# A nanobody against DinB

The target is the bacterial damage-inducible protein DinB.

Target sequence: MADLAKQIVETWAIHNRVMLLTLEHIPDAALSATLSTRGGRDIARQFAHIHMVRVWRLGSFSKKQEVALIEFDKGETPGREKLQAALQQSGELMARYLAFCAGEKEGAVSNFKRGVVPMLGYYISHESHHRGSILLTMKQSGFKLPDELKWKIWEWNKI

Starting nanobody, numbered sequentially along the chain: QVQLQESGGGLVQAGGSLRLSCAASGSIDDFIGMGWYRQAPGKEREFVAGIFATGRTEYADSVKGRFTISRDNAKNTVYLQMNSLKPEDTAVYYCAVKPKMPNPDYDDPFRNPDYWGQGTQVTVSS

Computed backbone of the complex, before any changes:
Amino acid sequence: MADLAKQIVETWAIHNRVMLLTLEHIPDAALSATLSTRGGRDIARQFAHIHMVRVWRLGSFSKKQEVALIEFDKGETPGREKLQAALQQSGELMARYLAFCAGEKEGAVSNFKRGVVPMLGYYISHESHHRGSILLTMKQSGFKLPDELKWKIWEWNKI
Amino acid sequence: QVQLQESGGGLVQAGGSLRLSCAASGSIDDFIGMGWYRQAPGKEREFVAGIFATGRTEYADSVKGRFTISRDNAKNTVYLQMNSLKPEDTAVYYCAVKPKMPNPDYDDPFRNPDYWGQGTQVTVSS
Repeated sequence: MADLAKQIVETWAIHNRVMLLTLEHIPDAALSATLSTRGGRDIARQFAHIHMVRVWRLGSFSKKQEVALIEFDKGETPGREKLQAALQQSGELMARYLAFCAGEKEGAVSNFKRGVVPMLGYYISHESHHRGSILLTMKQSGFKLPDELKWKIWEWNKI
Repeated sequence: QVQLQESGGGLVQAGGSLRLSCAASGSIDDFIGMGWYRQAPGKEREFVAGIFATGRTEYADSVKGRFTISRDNAKNTVYLQMNSLKPEDTAVYYCAVKPKMPNPDYDDPFRNPDYWGQGTQVTVSS
């Protein structure tokens, strides 16, 4: 039987694996690429932003879970390993938060009136928006898109 | 709808201290962070201090070591302890907050807060 709370958490977990797979297959030379002319984000900073938005949603939940989330300063450009560790850490804690909202809170979410399912969609949509910008930046900066970024991120029955 | 009420402003001599308070109408855990800003006559509004929901604090360079931001979750209140005040600290001080809902355009929750208080005047005399 498909448990809706389990499906909510699994959907996030699949999404986070997609984000980690994306970062894994971006060449080191591409991490500093940007299409911005006014000090906007390069690819590394877009991943840092994705992570920090998770940190801000999680807020005091991280203290309740006794997890000290990695936090980036404004404008910090973290290296690949720190970005990977941050996304793994915040992705896991987001999964716990979604389970808490779907279970103990019966779908309610603090400061998000429409509840846990719309919140799941909101964060996936936000991060997918940035993933699209990241992939466009790679293409427009002359980097070849690996097969993983073209095809595998879509294969949600296998990831 | 977030309502913010500042208090604690007033007139103080240089070298003195004041403590500002900002009471929020809801739980301060519902915000990414709360910040204090100030605007002196003829100048642009500037960031003074901020506190994240995680407890991390940030300060403008001009106030580091003199000002301390803190919060009391039970009272839904954020404080700004201002010590060693200088005439150049004279300004209207505003409390402002950023809700948890993500905004894809923000990198810094203190740059574009969504809700502002009415302001409280701080005047530092020579």

All structures and binding outcomes here are computed predictions rather than measurements.

## The binder's CDR3 and CDR2 loops

Would you rate N103E + R111A as positive, negative or null for affinity? Null, the prediction suggests, so the starting design remains the baseline. Neither new CDR3 residue holds a steady contact. Alanine removes a positive charge near target Lys74, and binder Asp105 gains a salt bridge to target Arg41, without a net benefit.

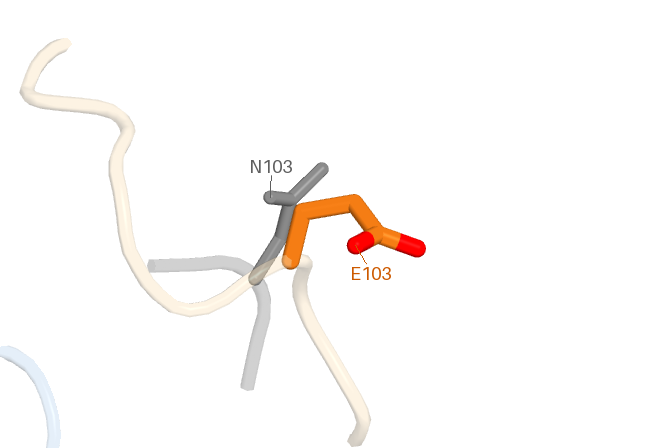
N103E with no target residue close enough to draw, in the close-up colours of gray for old side chains, orange for new and blue for the target. The close-ups each come from a single predicted structure, whose polar contacts are dashed; the text follows the consensus of the predictions, so the two can differ.

Should A53H be avoided? Yes, predicted binding drops sharply. This CDR2 alanine only grazes target Gly59 and Ser60, and the mutant finds no reliable binding position. There may be too little room for a histidine ring.

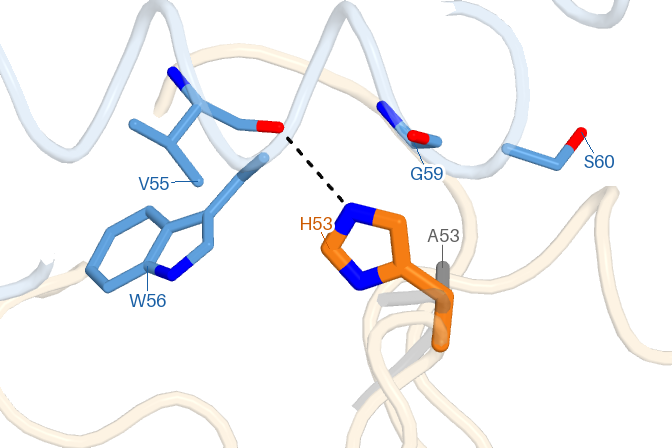
A53H beside target Val55, Trp56, Gly59 and Ser60.

Is F52W enhancing, neutral or detrimental? Detrimental to modelled affinity. In CDR2, binder Phe52 rests against target Trp56, whereas the mutant has no dependable placement. Tryptophan is also aromatic, but its larger rings probably fit less well.

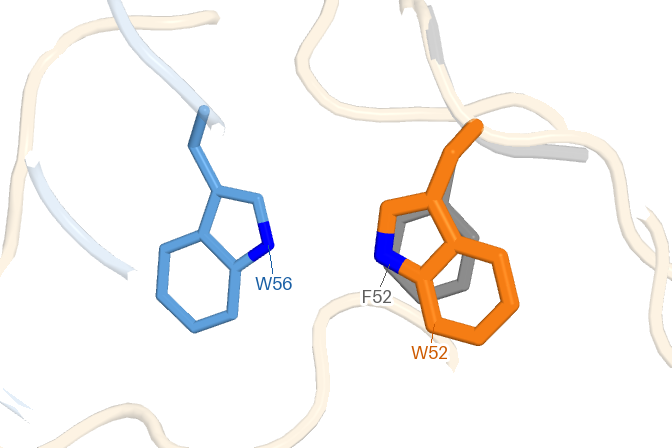
F52W next to target Trp56.

How would you rate A53G + N112T? Positive, by prediction, and this mutant becomes the baseline. Gly53 forms a backbone-to-backbone hydrogen bond with target Ser60, while CDR3 position 112 lacks steady contacts before and after. Binder Thr54 loses a hydrogen bond to target Lys63, and binder Arg56 a salt bridge to target Glu71. Glycine plausibly allows a closer approach, though neither change is tested alone.

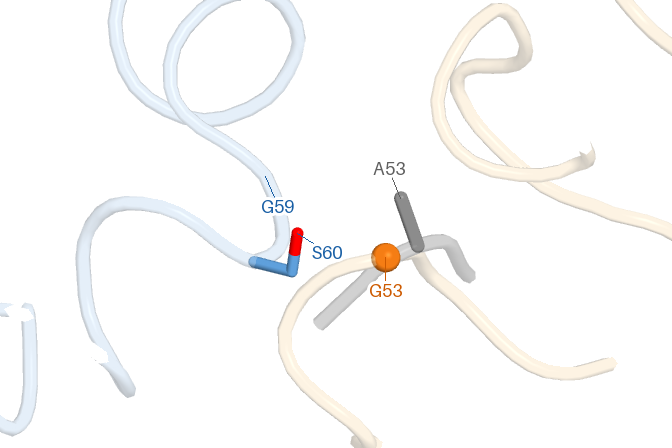
A53G beside target Gly59 and Ser60.

## CDR3 along the target's helices and loops

Should D105P + Y106I + D108E be avoided? Yes, computed binding falls steeply. In the baseline, binder Asp105 brushes target Arg41, Tyr106 lies against target Trp56, and Asp108 forms a salt bridge with target Lys74. The mutant cannot be placed with confidence, and the blame cannot be divided.

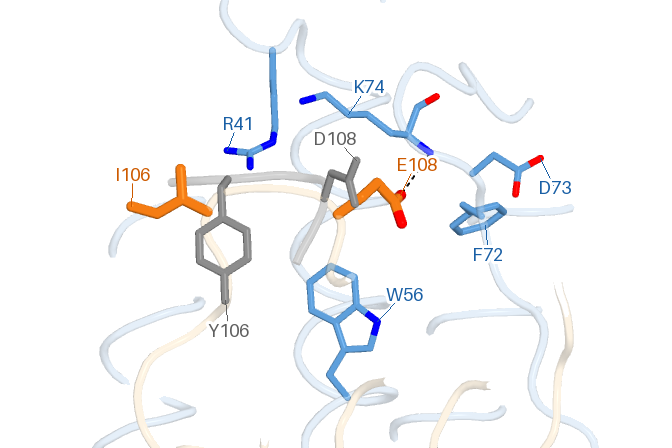
Y106I and D108E among target Arg41, Trp56, Phe72, Asp73 and Lys74.

How would you classify P99D? As enhancing predicted affinity, so it joins the baseline. Proline hardly reaches target Asn111, but aspartate hydrogen-bonds to it. A carboxylate can accept a bond from asparagine's amide, which likely explains the gain.

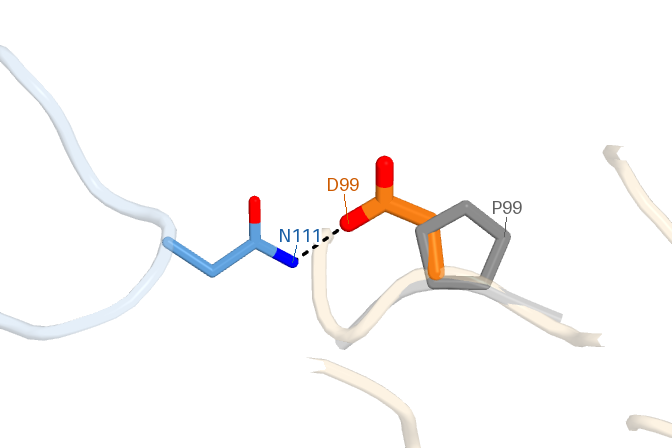
P99D next to target Asn111.

Is Y106P positive, negative or null? Most likely null in the model, and it is set aside. Tyrosine's packing on target Trp56 gives way to glancing contacts, and binder Pro104 stops packing on target His126. Meanwhile, binder Asp105 gains hydrogen bonds to target His49 and His130, so gains and losses may cancel.

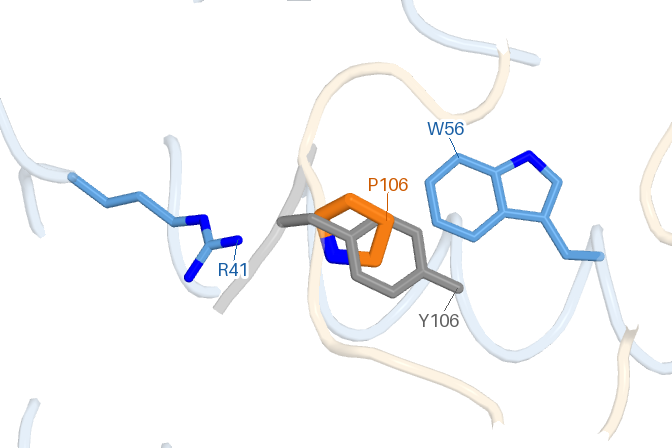
Y106P near target Arg41 and Trp56.

Should Y106P + F110W be avoided? Not necessarily; it is predicted to be neutral, and the baseline stands. Pro106 again only skims target Arg41, His49 and Trp56. Binder position 110 has no steady partner with either aromatic ring, so the extra bulk appears to add nothing.

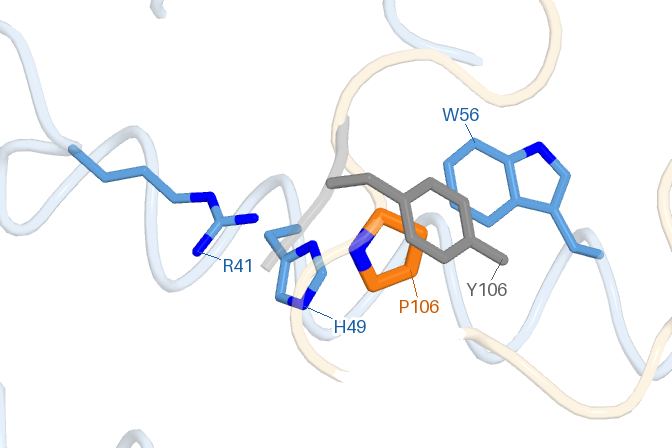
Y106P near target Arg41, His49 and Trp56.

Is P104D + Y106P enhancing, neutral or detrimental? Enhancing, as computed, and both changes are kept. Asp104 gives up proline's packing on target His126, and binder Pro102 loses a hydrogen bond to target Tyr122. However, Pro106's backbone bonds to target His49, and binder Asp105 now hydrogen-bonds to target His49, His126 and His130.

Since Y106P alone is neutral, P104D makes the difference in this pairing. Lacking a steady contact itself, it may help the loop present Asp105 to the histidines.

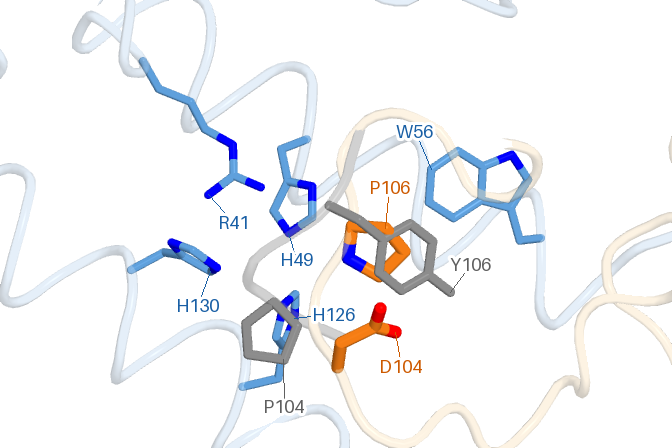
P104D and Y106P with target Arg41, His49, Trp56, His126 and His130.

What rating would you give P106D? Null for expected affinity, so proline stays. Its backbone bond to target His49 is lost, and aspartate makes only faint contacts, even with the positively charged target Arg41. These contacts do not explain why the loss is tolerated.

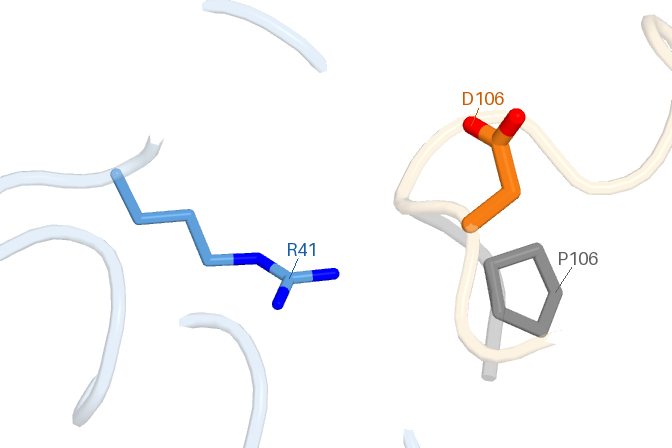
P106D near target Arg41.

## Polar and nonpolar contacts across the CDRs

Should D29R + D105H be avoided? Yes, modelled binding is far weaker. In the baseline, CDR1's Asp29 hydrogen-bonds to target Ser60, and binder Asp105 engages the three target histidines and Arg41. The mutant, lacking both carboxylates, has no trustworthy placement; either change could be responsible.

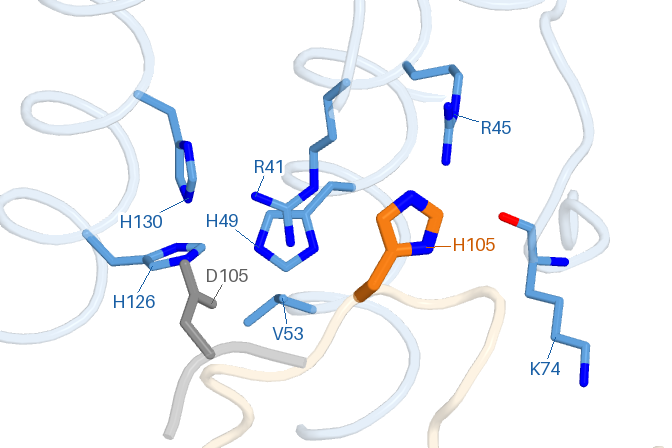
D105H laid onto the baseline's pose, with target Arg41, Arg45, His49, Val53, Lys74, His126 and His130.

How would you classify D99A + D108E + P109Y? As strongly detrimental in the prediction. The replaced residues supply a hydrogen bond to target Asn111, a salt bridge to target Lys74 and packing on target Trp56, respectively. No convincing complex emerges. Lost bonding and added bulk could both contribute.

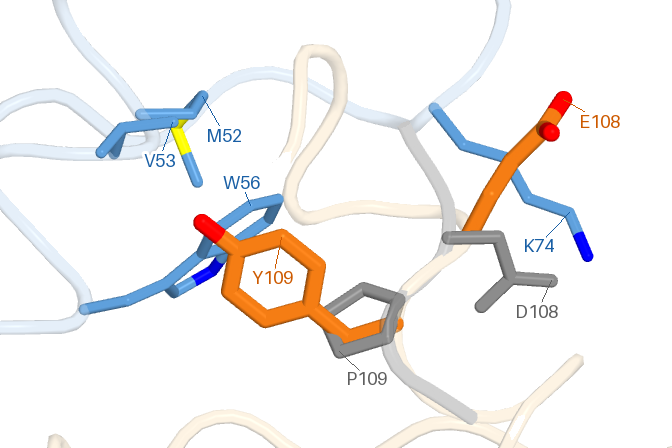
P109Y and D108E laid onto the baseline's pose, with target Met52, Val53, Trp56 and Lys74.

Would you rate T54V + D108E as positive, negative or null? Strongly negative for computed affinity. Val54 still lies against target Gly59 but loses threonine's packing and hydrogen bond with target Glu71. Glu108 keeps the salt bridge to target Lys74, while binder Asp105 and Pro106 lose backbone bonds to target Arg41 and His49. The missing hydroxyl, the longer acid or both may be at fault.

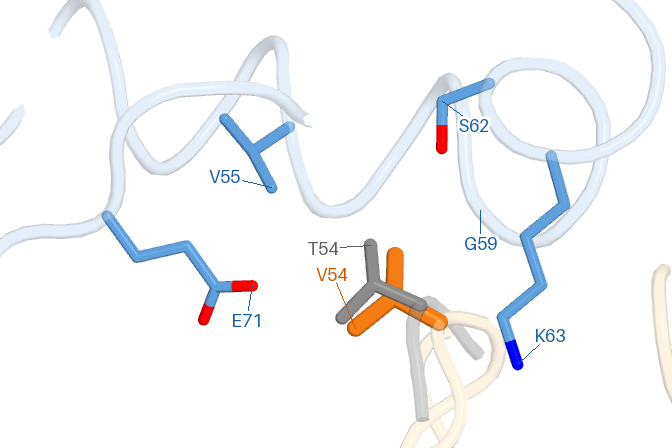
T54V among target Val55, Gly59, Ser62, Lys63 and Glu71.

Should D105R + P109E be avoided? Yes, a large drop in binding is predicted. Arg105 loses all of aspartate's hydrogen bonds and merely brushes target Arg41, while Glu109 still packs on target Trp56. Binder Arg71 and Lys100 also end up near like charges, target Lys63 and Arg57. A long, positive side chain seems ill-suited to the histidine cluster, though its effect is not isolated.

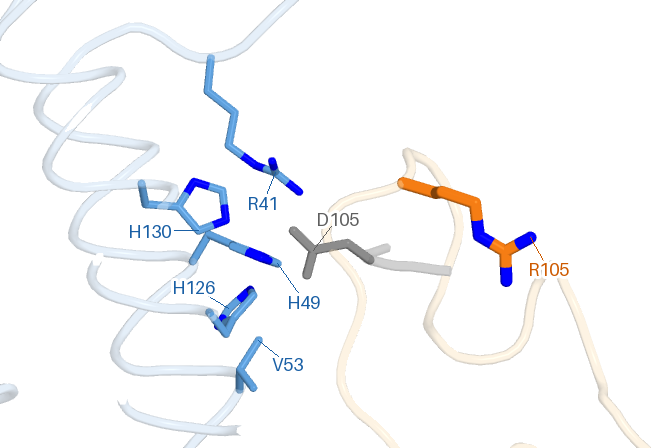
D105R with target Arg41, His49, Val53, His126 and His130.

Is K100E + D107Y enhancing, neutral or detrimental? Highly detrimental to expected binding. Binder Lys100 packs on target Arg57 and bonds to its backbone, while Asp107 forms a salt bridge with target Arg41 and a hydrogen bond with His49. The mutant has no reliable placement, perhaps because glutamate cannot donate lysine's hydrogen bond and tyrosine lacks aspartate's charge.

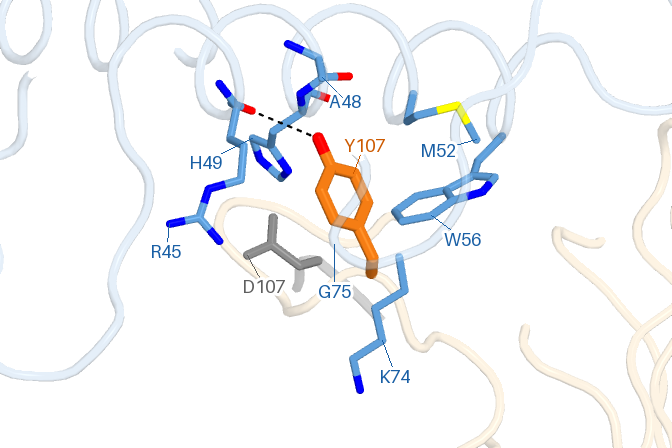
D107Y among target Arg45, Ala48, His49, Met52, Trp56, Lys74 and Gly75.

## The target surface around Phe112 and Tyr122

How would you rate K100F + D105T? Strongly negative, the model suggests. Phe100 trades lysine's contacts with target Arg57 for packing on target Tyr122, and binder Met101 loses touch with target Phe112. Thr105 retains the backbone bond to target Arg41 but none to the histidines. The new packing apparently cannot repay these losses.

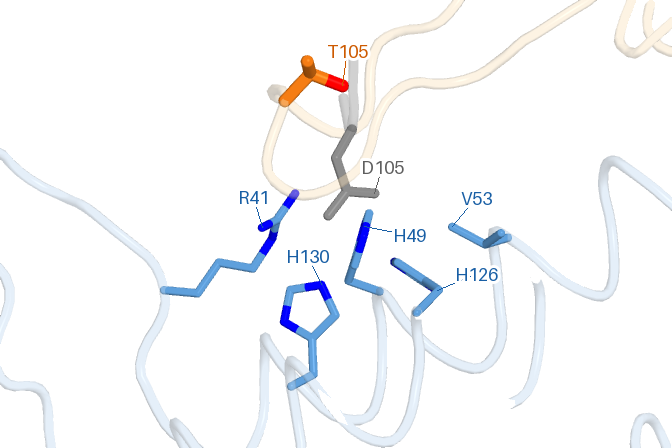
D105T with target Arg41, His49, Val53, His126 and His130.

Should E58L + M101L + N103P be avoided? No, it boosts predicted binding and becomes the baseline. Like methionine, Leu101 packs on target Phe112 and Tyr122. Binder positions 58 and 103 have no steady contacts either way, and binder Arg56 loses a hydrogen bond to target Glu71's backbone. The contacts leave the gain unexplained, and no single change earns the credit.

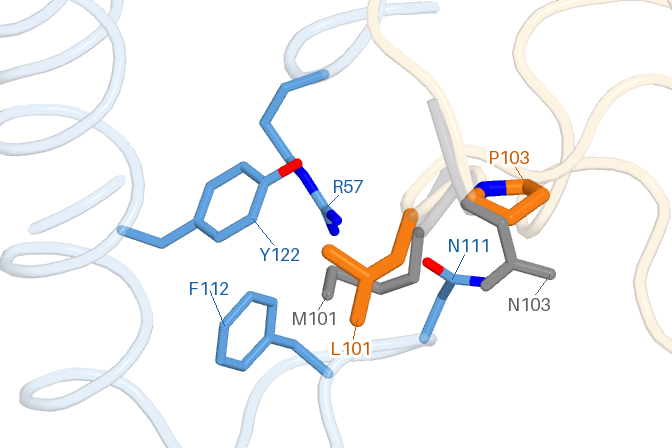
M101L and N103P with target Arg57, Asn111, Phe112 and Tyr122.

## What DinB wants from a binder

The best design carries A53G + E58L + P99D + M101L + N103P + P104D + Y106P + N112T and is predicted to bind far better than the start.

Its sequence: QVQLQESGGGLVQAGGSLRLSCAASGSIDDFIGMGWYRQAPGKEREFVAGIFGTGRTLYADSVKGRFTISRDNAKNTVYLQMNSLKPEDTAVYYCAVKDKLPPDDPDDPFRTPDYWGQGTQVTVSS

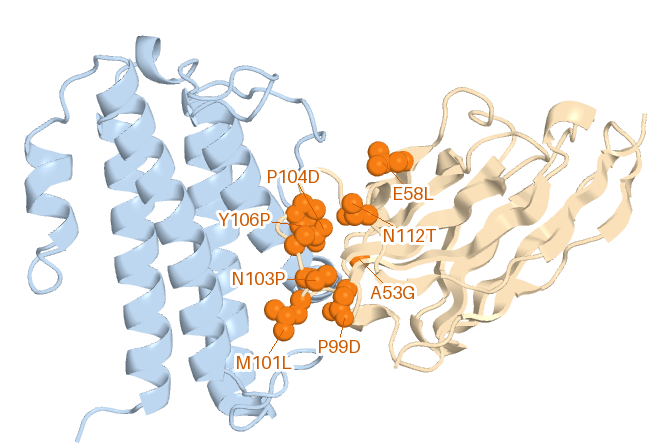
The final complex, with the target pale blue, the binder pale orange and side chains that differ from the start as orange spheres.

The predictions favor short acidic side chains in CDR3: Asp99 for target Asn111, Asp105 for target His49, His126 and His130, Asp107 for target Arg41, and Asp108 for target Lys74. Binder Lys100 supplies a hydrogen-bond donor for target Arg57's backbone.

Nonpolar packing comes from binder Ile32, Phe52 and Pro109 on target Trp56, and Leu101 on target Phe112 and Tyr122. In CDR2, the favored design has tiny Gly53 against target Ser60, Thr54's hydroxyl at target Glu71, and positive Arg56 at target Glu71 and Asp73. CDR1's Asp29 and Asp30 add hydrogen bonds to target Ser60, Ser110 and Asn111.

The predictions argue against larger side chains at binder positions 52 and 53. Every mutant replacing Asp105, Asp108 or Lys100 also fares far worse, although always alongside other changes. Position 106 is more forgiving, and Asp104 paired with Pro106 suggests that a residue can help without a steady target contact of its own.